Interviewer: The target is an MIT domain-containing protein from Lecanorineae.

Target sequence: MASLIYDSRKEILSEALHKAENAVFFDDRGNYADAIRAYGSSCALLGQVMRTTLKSVDRATVETIRTSYIKRIYELQGSLGPMSPRF

Starting antibody Fv, numbered sequentially along each chain: VH: EVQLVESGGGLVQPGGSLRLSCAASGFTFSTYNMNWVRQAPGKGLEWVSYINTFSPIIYYADSVKGRFTISRDNAKNSLYLQMNSLRAEDTAVYYCARLDRPSPKKKHPPGLHYWGQGTLVTVSS VL: DIVMTQSPLSLPVTPGEPASISCRSSQSLLFDSGRSFLDWYLQKPGQSPQLLIYLVSNRASGVPDRFSGSGSGTDFTLKISRVEAEDVGVYYCMQDLKHRTFGQGTRLEIK

Structure prediction before any mutation:
Amino acid sequence: MASLIYDSRKEILSEALHKAENAVFFDDRGNYADAIRAYGSSCALLGQVMRTTLKSVDRATVETIRTSYIKRIYELQGSLGPMSPRF
Amino acid sequence: EVQLVESGGGLVQPGGSLRLSCAASGFTFSTYNMNWVRQAPGKGLEWVSYINTFSPIIYYADSVKGRFTISRDNAKNSLYLQMNSLRAEDTAVYYCARLDRPSPKKKHPPGLHYWGQGTLVTVSS
Amino acid sequence: DIVMTQSPLSLPVTPGEPASISCRSSQSLLFDSGRSFLDWYLQKPGQSPQLLIYLVSNRASGVPDRFSGSGSGTDFTLKISRVEAEDVGVYYCMQDLKHRTFGQGTRLEIK
Repeated sequence: MASLIYDSRKEILSEALHKAENAVFFDDRGNYADAIRAYGSSCALLGQVMRTTLKSVDRATVETIRTSYIKRIYELQGSLGPMSPRF
Repeated sequence: EVQLVESGGGLVQPGGSLRLSCAASGFTFSTYNMNWVRQAPGKGLEWVSYINTFSPIIYYADSVKGRFTISRDNAKNSLYLQMNSLRAEDTAVYYCARLDRPSPKKKHPPGLHYWGQGTLVTVSS
Repeated sequence: DIVMTQSPLSLPVTPGEPASISCRSSQSLLFDSGRSFLDWYLQKPGQSPQLLIYLVSNRASGVPDRFSGSGSGTDFTLKISRVEAEDVGVYYCMQDLKHRTFGQGTRLEIK
């Protein structure tokens, strides 16, 4: 049971990192729709990790990262109003 | 006025360590991705490393992976490059450069728009 | 790694004449249907590099219209319609698709 849970968390963290790399790739190149989607996917996966038992340092690290992605999503969404350029 | 000022270069023996700093001013440092680029004497430009604003996304050139560590302190408007296990081929002028992204509110071209003056690192016996 | 290959590496030019610099990538730089992530930089003697052209063909602020870029995918060209003395320096192409890699540089000189 613990080994299976640990394996799932490792896979979830790996996928969350992959989504974050895609998000940053799109964000850096002005593809904000795909960036928002990828940040959101990463946040969802990090949320799953946060529902597991973590050391306090690891939990703080994951929460800080997740919070920064959520903040970026809102910045990108708020900046894509009717007057903003589309890419 | 956007300014980037590198410091910490100098003479160091092979196998030694050195820490470069880049002081940023004239813009909101915490919202920009940052890069280190180097140029060996008489040679071309080589990208070294990238760091995202707040995320753990960091990239290195293969030539420096495992030996160099990029970091930033957004409260101090500063970018750093810790260089360990230095080799003669690391001898170069090191530039910090700001990566500009397209602005959602304004058209702003992507690219390395602002560069510092560079700091020389010499790795020699 | 995406390898960027420039030619020529040395380009002596008579003032007032055109110049052309080629840059080829080992992989396609197309990101979407319309954009290739290829930039050009100029390093004048004794100076830091400066952005010249971004996204293949767009001039950076303050760059004269005698500079133009073209190309797509793997094959790119920088042209200067009439070379002036202040154009002396080393020109680098850079791909911005997978990490960042520069070409070897093309040294433009007045003959």

Designer: All structures and outcomes here are computed predictions, not measurements.

Interviewer: With VH p.Tyr59Asp + p.Ser103Gly, is predicted binding tightened or loosened?

Designer: Loosened, by the look of it. In CDR-H3, Gly103 gains a backbone hydrogen bond to target Tyr32, which serine only grazed. In CDR-H2, Asp59 loses tyrosine's faint contact with target Glu21, possibly because the two acids repel.

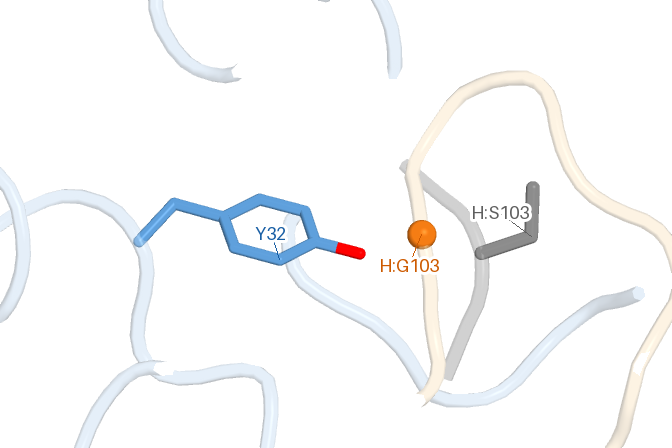
VH p.Ser103Gly beside target Tyr32, with old side chains gray, new ones orange and target residues blue. Only one of the repeated predictions is pictured each time, with dashes for its possible hydrogen bonds; the text counts only contacts that most of the models share.

Interviewer: Up, down or flat: where does VH p.Ile57Leu send predicted binding?

Designer: Down. This CDR-H2 side chain shifts from target Ala20 and Glu21 to Glu21 and Val24. Although VH Leu99 gains contact with target Asp28, isoleucine's branching near the backbone may fit this helix better.

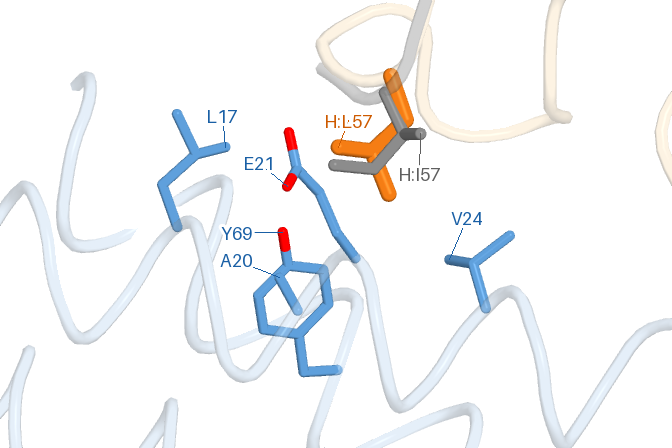
VH p.Ile57Leu with target Ala20, Glu21 and Val24.

Interviewer: True or false: VH p.Ser55Tyr would boost predicted affinity.

Designer: False; it stays about level. Serine lay against target Tyr69. Tyrosine meets target Ile65 instead, while VH Pro56 loses that contact, so the extra bulk seems merely to rearrange the packing.

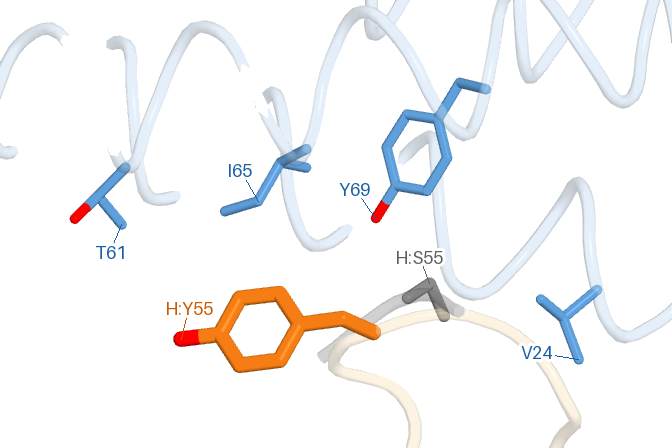
VH p.Ser55Tyr with target Ile65 and Tyr69.

Interviewer: True or false: VH p.Tyr59Phe + p.Pro102Leu + p.Pro104Arg is predicted to bind less well than the best design so far.

Designer: False; it is expected to bind about as well. Phe59 sits more firmly on target Glu21. Leu102 keeps the backbone hydrogen bond to target Tyr32 but leaves Gly30, and Arg104 only skims target Tyr32 and Ser79, where proline nestled. Gains and losses may cancel.

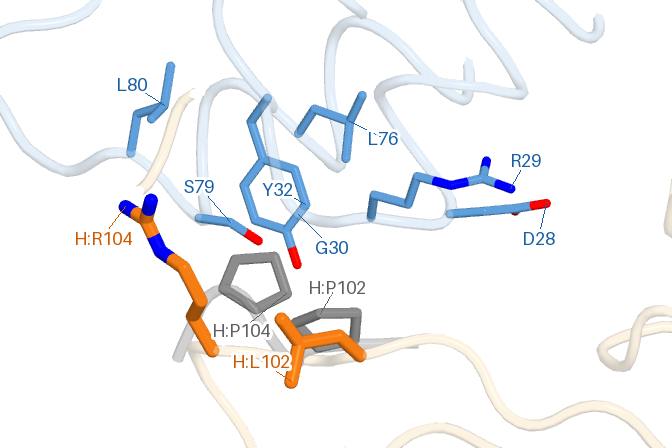
VH p.Pro102Leu + p.Pro104Arg with target Gly30, Tyr32 and Ser79.

Interviewer: Does VH p.Arg101Trp + p.Pro104Leu + VL p.Leu97Glu improve predicted affinity?

Designer: No, it is far poorer, and the antibody cannot be placed reliably. Tryptophan cannot reproduce Arg101's salt bridge to target Asp27, while VL glutamate puts a charge where leucine met target Phe25. Either could hurt, as could losing Pro104.

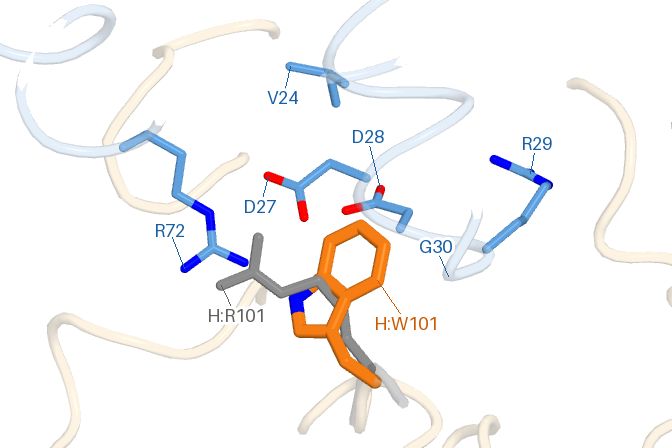
VH p.Arg101Trp, overlaid on the earlier design's pose, with target Asp27, Asp28 and Arg72.

Interviewer: Choose a predicted label for VH p.Ser55Asn + p.Pro102Arg + VL p.Arg100Pro: beneficial, detrimental or neutral.

Designer: Detrimental. The original residues lay near target Tyr69, Gly30 and Arg29, respectively. Proline might distort CDR-L3, but the new pose is too uncertain for contacts to explain the result.

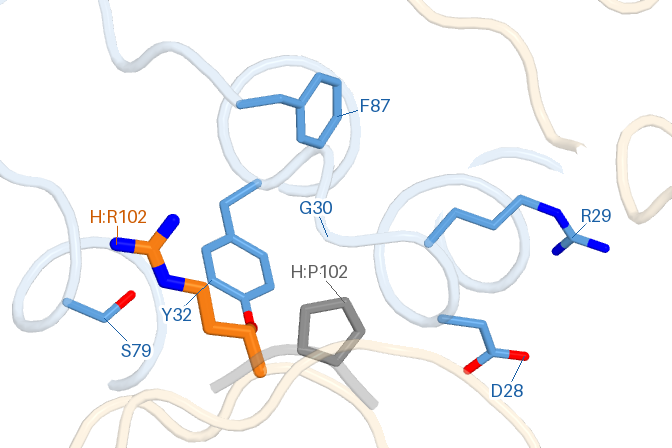
VH p.Pro102Arg with target Arg29, Gly30 and Tyr32.

Interviewer: Does VL p.Phe37Ile + p.Leu97Gln tighten or loosen modelled binding?

Designer: Seemingly neither. In CDR-L1, Ile37 rests against target Arg29 as phenylalanine did, suggesting a ring is optional. Gln97 only brushes target Phe25, while VH Leu99 picks up target Asp28.

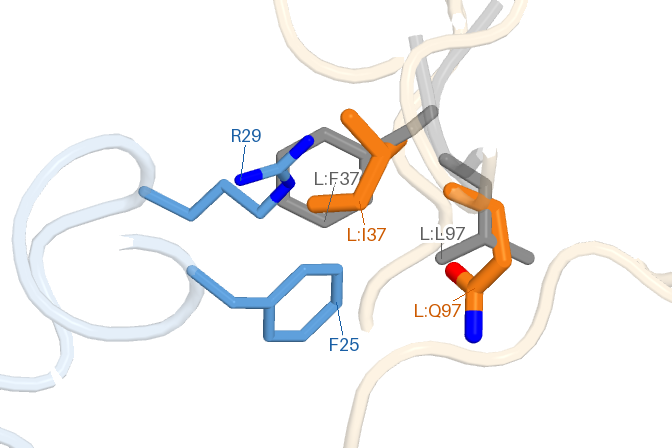
VL p.Phe37Ile + p.Leu97Gln with target Phe25 and Arg29.

Interviewer: Is predicted binding up, down or flat with VH p.Ile57Leu + VL p.Phe37Trp?

Designer: Far down, with no dependable pose. Leu57 was already unfavorable alone. Tryptophan may add crowding where phenylalanine met target Arg29, though that is conjecture.

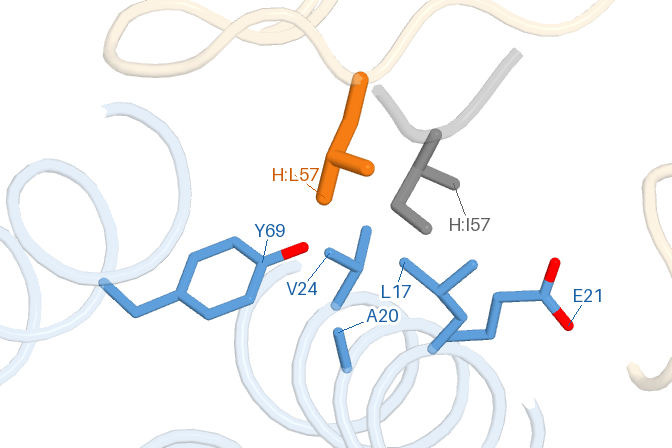
VH p.Ile57Leu with target Leu17, Ala20, Glu21 and Val24.

Interviewer: True or false: VH p.Tyr59Glu + VL p.Leu97Glu would raise computed affinity.

Designer: False; it falls, despite a new salt bridge from VH Arg101 to target Asp28. Glu59 loses touch with target Glu21, and Glu97 scarcely reaches target Phe25. Acids seem poor partners for an acid and an aromatic ring, although this trial cannot separate their effects.

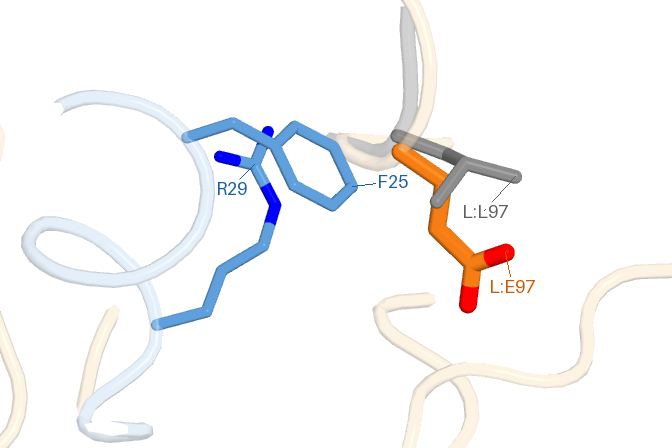
VL p.Leu97Glu with target Phe25 and Arg29.

Interviewer: True or false: with VH p.Leu99Arg, predicted binding falls below the best design so far.

Designer: False; it improves, and the mutation is carried forward. At the base of CDR-H3, leucine hardly reached target Asp28. Arginine lies against it and hydrogen-bonds to its backbone, apparently outweighing the like charge of target Arg29. Elsewhere, VL Asp32 gains a hydrogen bond to target Asn31, VH Pro104 moves from target Ser79 to Leu76, and VH Ser55 leaves target Tyr69.

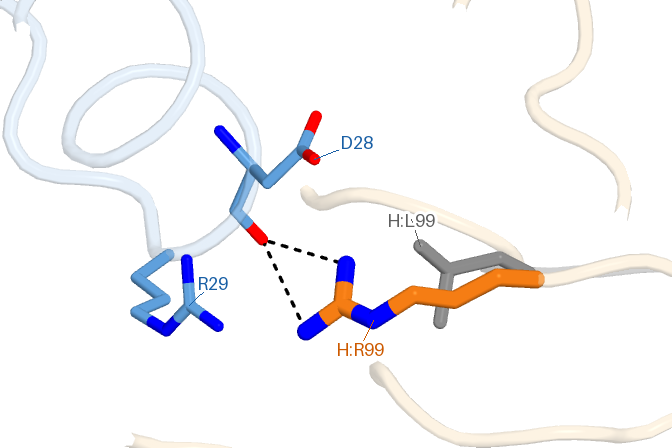
VH p.Leu99Arg with target Asp28 and Arg29.

Interviewer: Does VH p.Asn52Trp + p.Tyr59His + VL p.Arg100Lys give better predicted affinity than that design?

Designer: No, poorer. Trp52 extends asparagine's contact with target Val24 to Asp27 and Asp28, perhaps obstructing acids that need polar partners. His59 slackens the contact with target Glu21, VL Lys100 finds no lasting partner, and VH Pro104 leaves target Leu76.

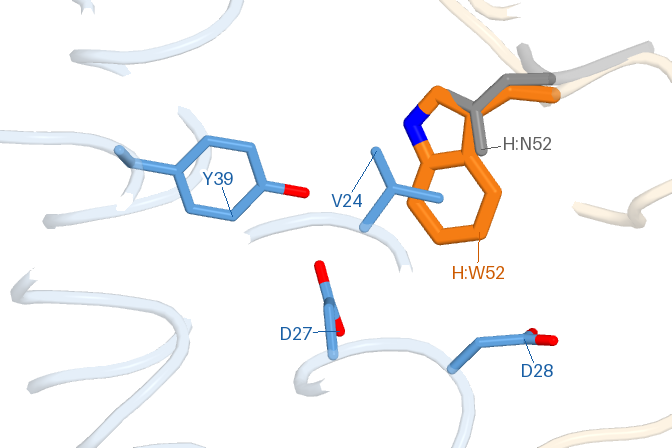
VH p.Asn52Trp with target Val24, Asp27 and Asp28.

Interviewer: Is VH p.Asn33Arg predicted to be beneficial, detrimental or neutral?

Designer: Strongly detrimental. In CDR-H1, asparagine hydrogen-bonded to target Asp28. Arginine forms salt bridges to target Asp27 and Asp28 and a hydrogen bond to Tyr39, yet VL Phe31 and Asp32 lose their contacts with target Arg29 and Asn31. The longer side chain may unsettle the surrounding fit.

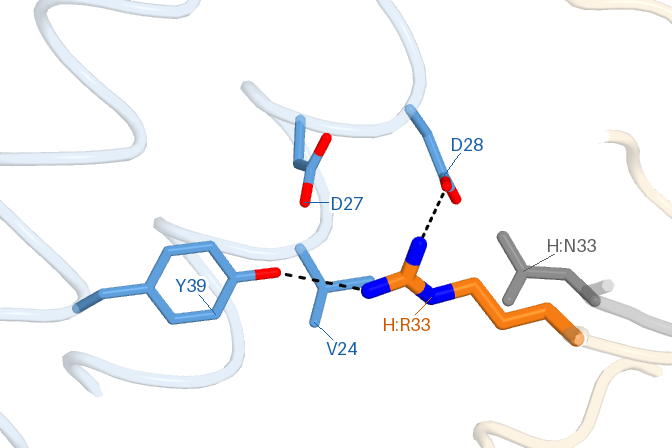
VH p.Asn33Arg with target Asp27, Asp28 and Tyr39.

Interviewer: With VH p.Phe54Ile + p.Pro56Val, is predicted binding tightened or loosened?

Designer: Tightened, it appears, so both join Arg99. Ile54 keeps phenylalanine's contact with target Ser68, while Val56 settles onto target Ile65, which proline was only grazing. Compact nonpolar side chains seem to suit this helix, though neither earns the credit alone.

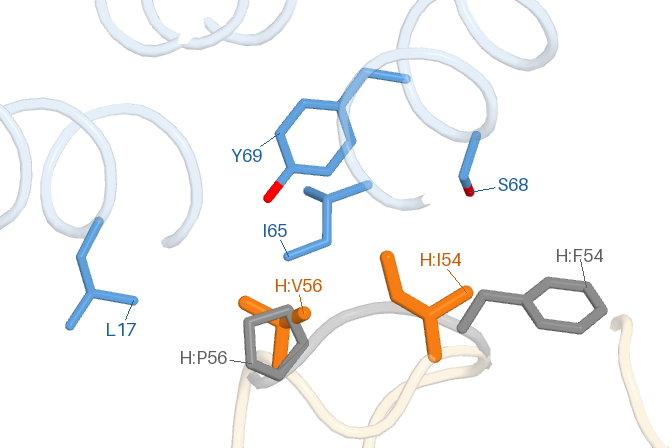
VH p.Phe54Ile + p.Pro56Val with target Ile65, Ser68 and Tyr69.

Interviewer: Up, down or flat for predicted binding with VH p.Tyr50Gln + p.Pro102Thr + VL p.Phe37Ser?

Designer: Sharply down. Gln50 loses tyrosine's hydrogen bond to target Asp28. Thr102 keeps the backbone bond to target Tyr32 but loses proline's packing and its bond to target Arg72. VL Ser37 swaps packing on target Arg29 for a hydrogen bond. VH Arg99 trades its bond to target Asp28's backbone for a salt bridge, but the new polar contacts apparently cannot offset the losses.

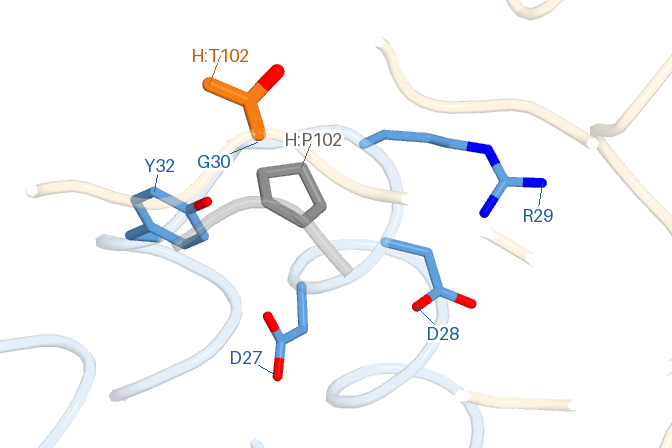
VH p.Pro102Thr with target Gly30 and Tyr32.

Interviewer: True or false: VH p.Asn33Arg + VL p.Ser33Asn would boost predicted affinity.

Designer: False; it drops steeply. VH Arg33 again pairs with target Asp27 and Asp28, while VH Arg101 loses its bridge to Asp27, suggesting competition. VL Asn33 makes only glancing contact with target Asn31, where serine made no steady one.

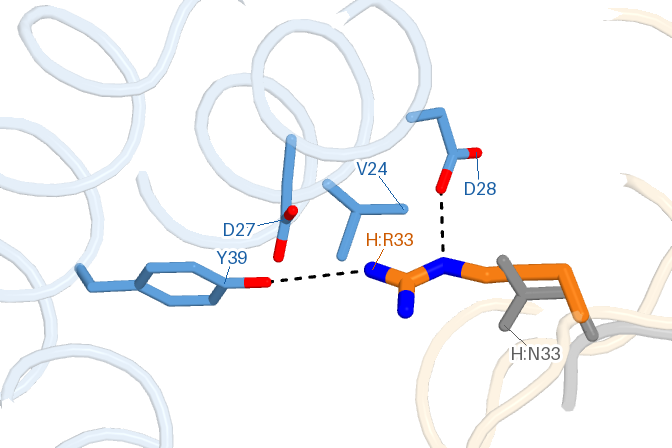
VH p.Asn33Arg with target Val24, Asp27, Asp28 and Tyr39.

Interviewer: True or false: VH p.Ile57Val + p.Pro102Asp + p.Pro110Leu is predicted to bind less well than the best design so far.

Designer: False; predicted binding improves, and all three stay. Val57 retains isoleucine's contacts with target Ala20, Glu21 and Val24. Asp102 leaves target Gly30 but hydrogen-bonds to Tyr32 and keeps the backbone bond to Arg72. Leu110 reaches target Arg29, where proline had no steady contact. VH Tyr50 and Asn52 also close onto target Val24. Any of these could contribute.

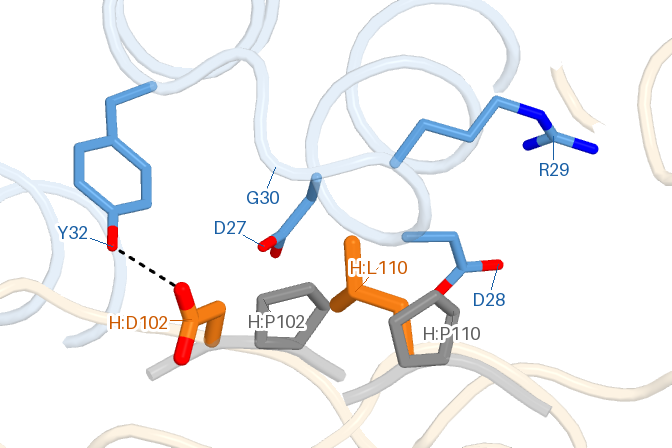
VH p.Pro102Asp + p.Pro110Leu with target Arg29, Gly30 and Tyr32.

Interviewer: Which design is best overall?

Designer: The one carrying VH p.Phe54Ile + p.Pro56Val + p.Ile57Val + p.Leu99Arg + p.Pro102Asp + p.Pro110Leu. It is predicted to bind far better than the start, with a confidently modelled interface.

Its sequence: VH: EVQLVESGGGLVQPGGSLRLSCAASGFTFSTYNMNWVRQAPGKGLEWVSYINTISVVIYYADSVKGRFTISRDNAKNSLYLQMNSLRAEDTAVYYCARRDRDSPKKKHPLGLHYWGQGTLVTVSS VL: DIVMTQSPLSLPVTPGEPASISCRSSQSLLFDSGRSFLDWYLQKPGQSPQLLIYLVSNRASGVPDRFSGSGSGTDFTLKISRVEAEDVGVYYCMQDLKHRTFGQGTRLEIK

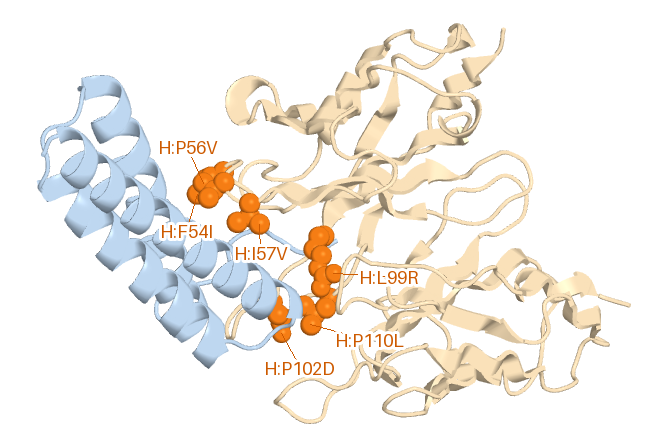
The final complex, with the target pale blue, the binder pale orange and side chains differing from the start as orange spheres.

Interviewer: What does this target want from a binder?

Designer: The predictions favor surrounding target Asp27 and Asp28 with hydrogen-bond donors and well-placed positive charges: VH Asn33, Tyr50, Arg99 and Arg101, plus VL Arg100. Target Arg29 takes a salt bridge from VL Asp96 and nonpolar packing from VL Phe37 and VH Leu110, while target Phe25 meets VL Phe31 and Leu97.

They also favor compact branched side chains at VH 54, 56 and 57, against the target helices bearing Val24 and Ile65, and CDR-H3 hydrogen bonds to target Tyr32, including one from VH Asp102.

They argue against arginine at VH 33, despite its salt bridges, and leucine at VH 57. Less certainly, since these came only in combinations, they disfavor acids at VH 59 and VL 97, tryptophan at VH 52, VH 101 or VL 37, and giving up VH Tyr50.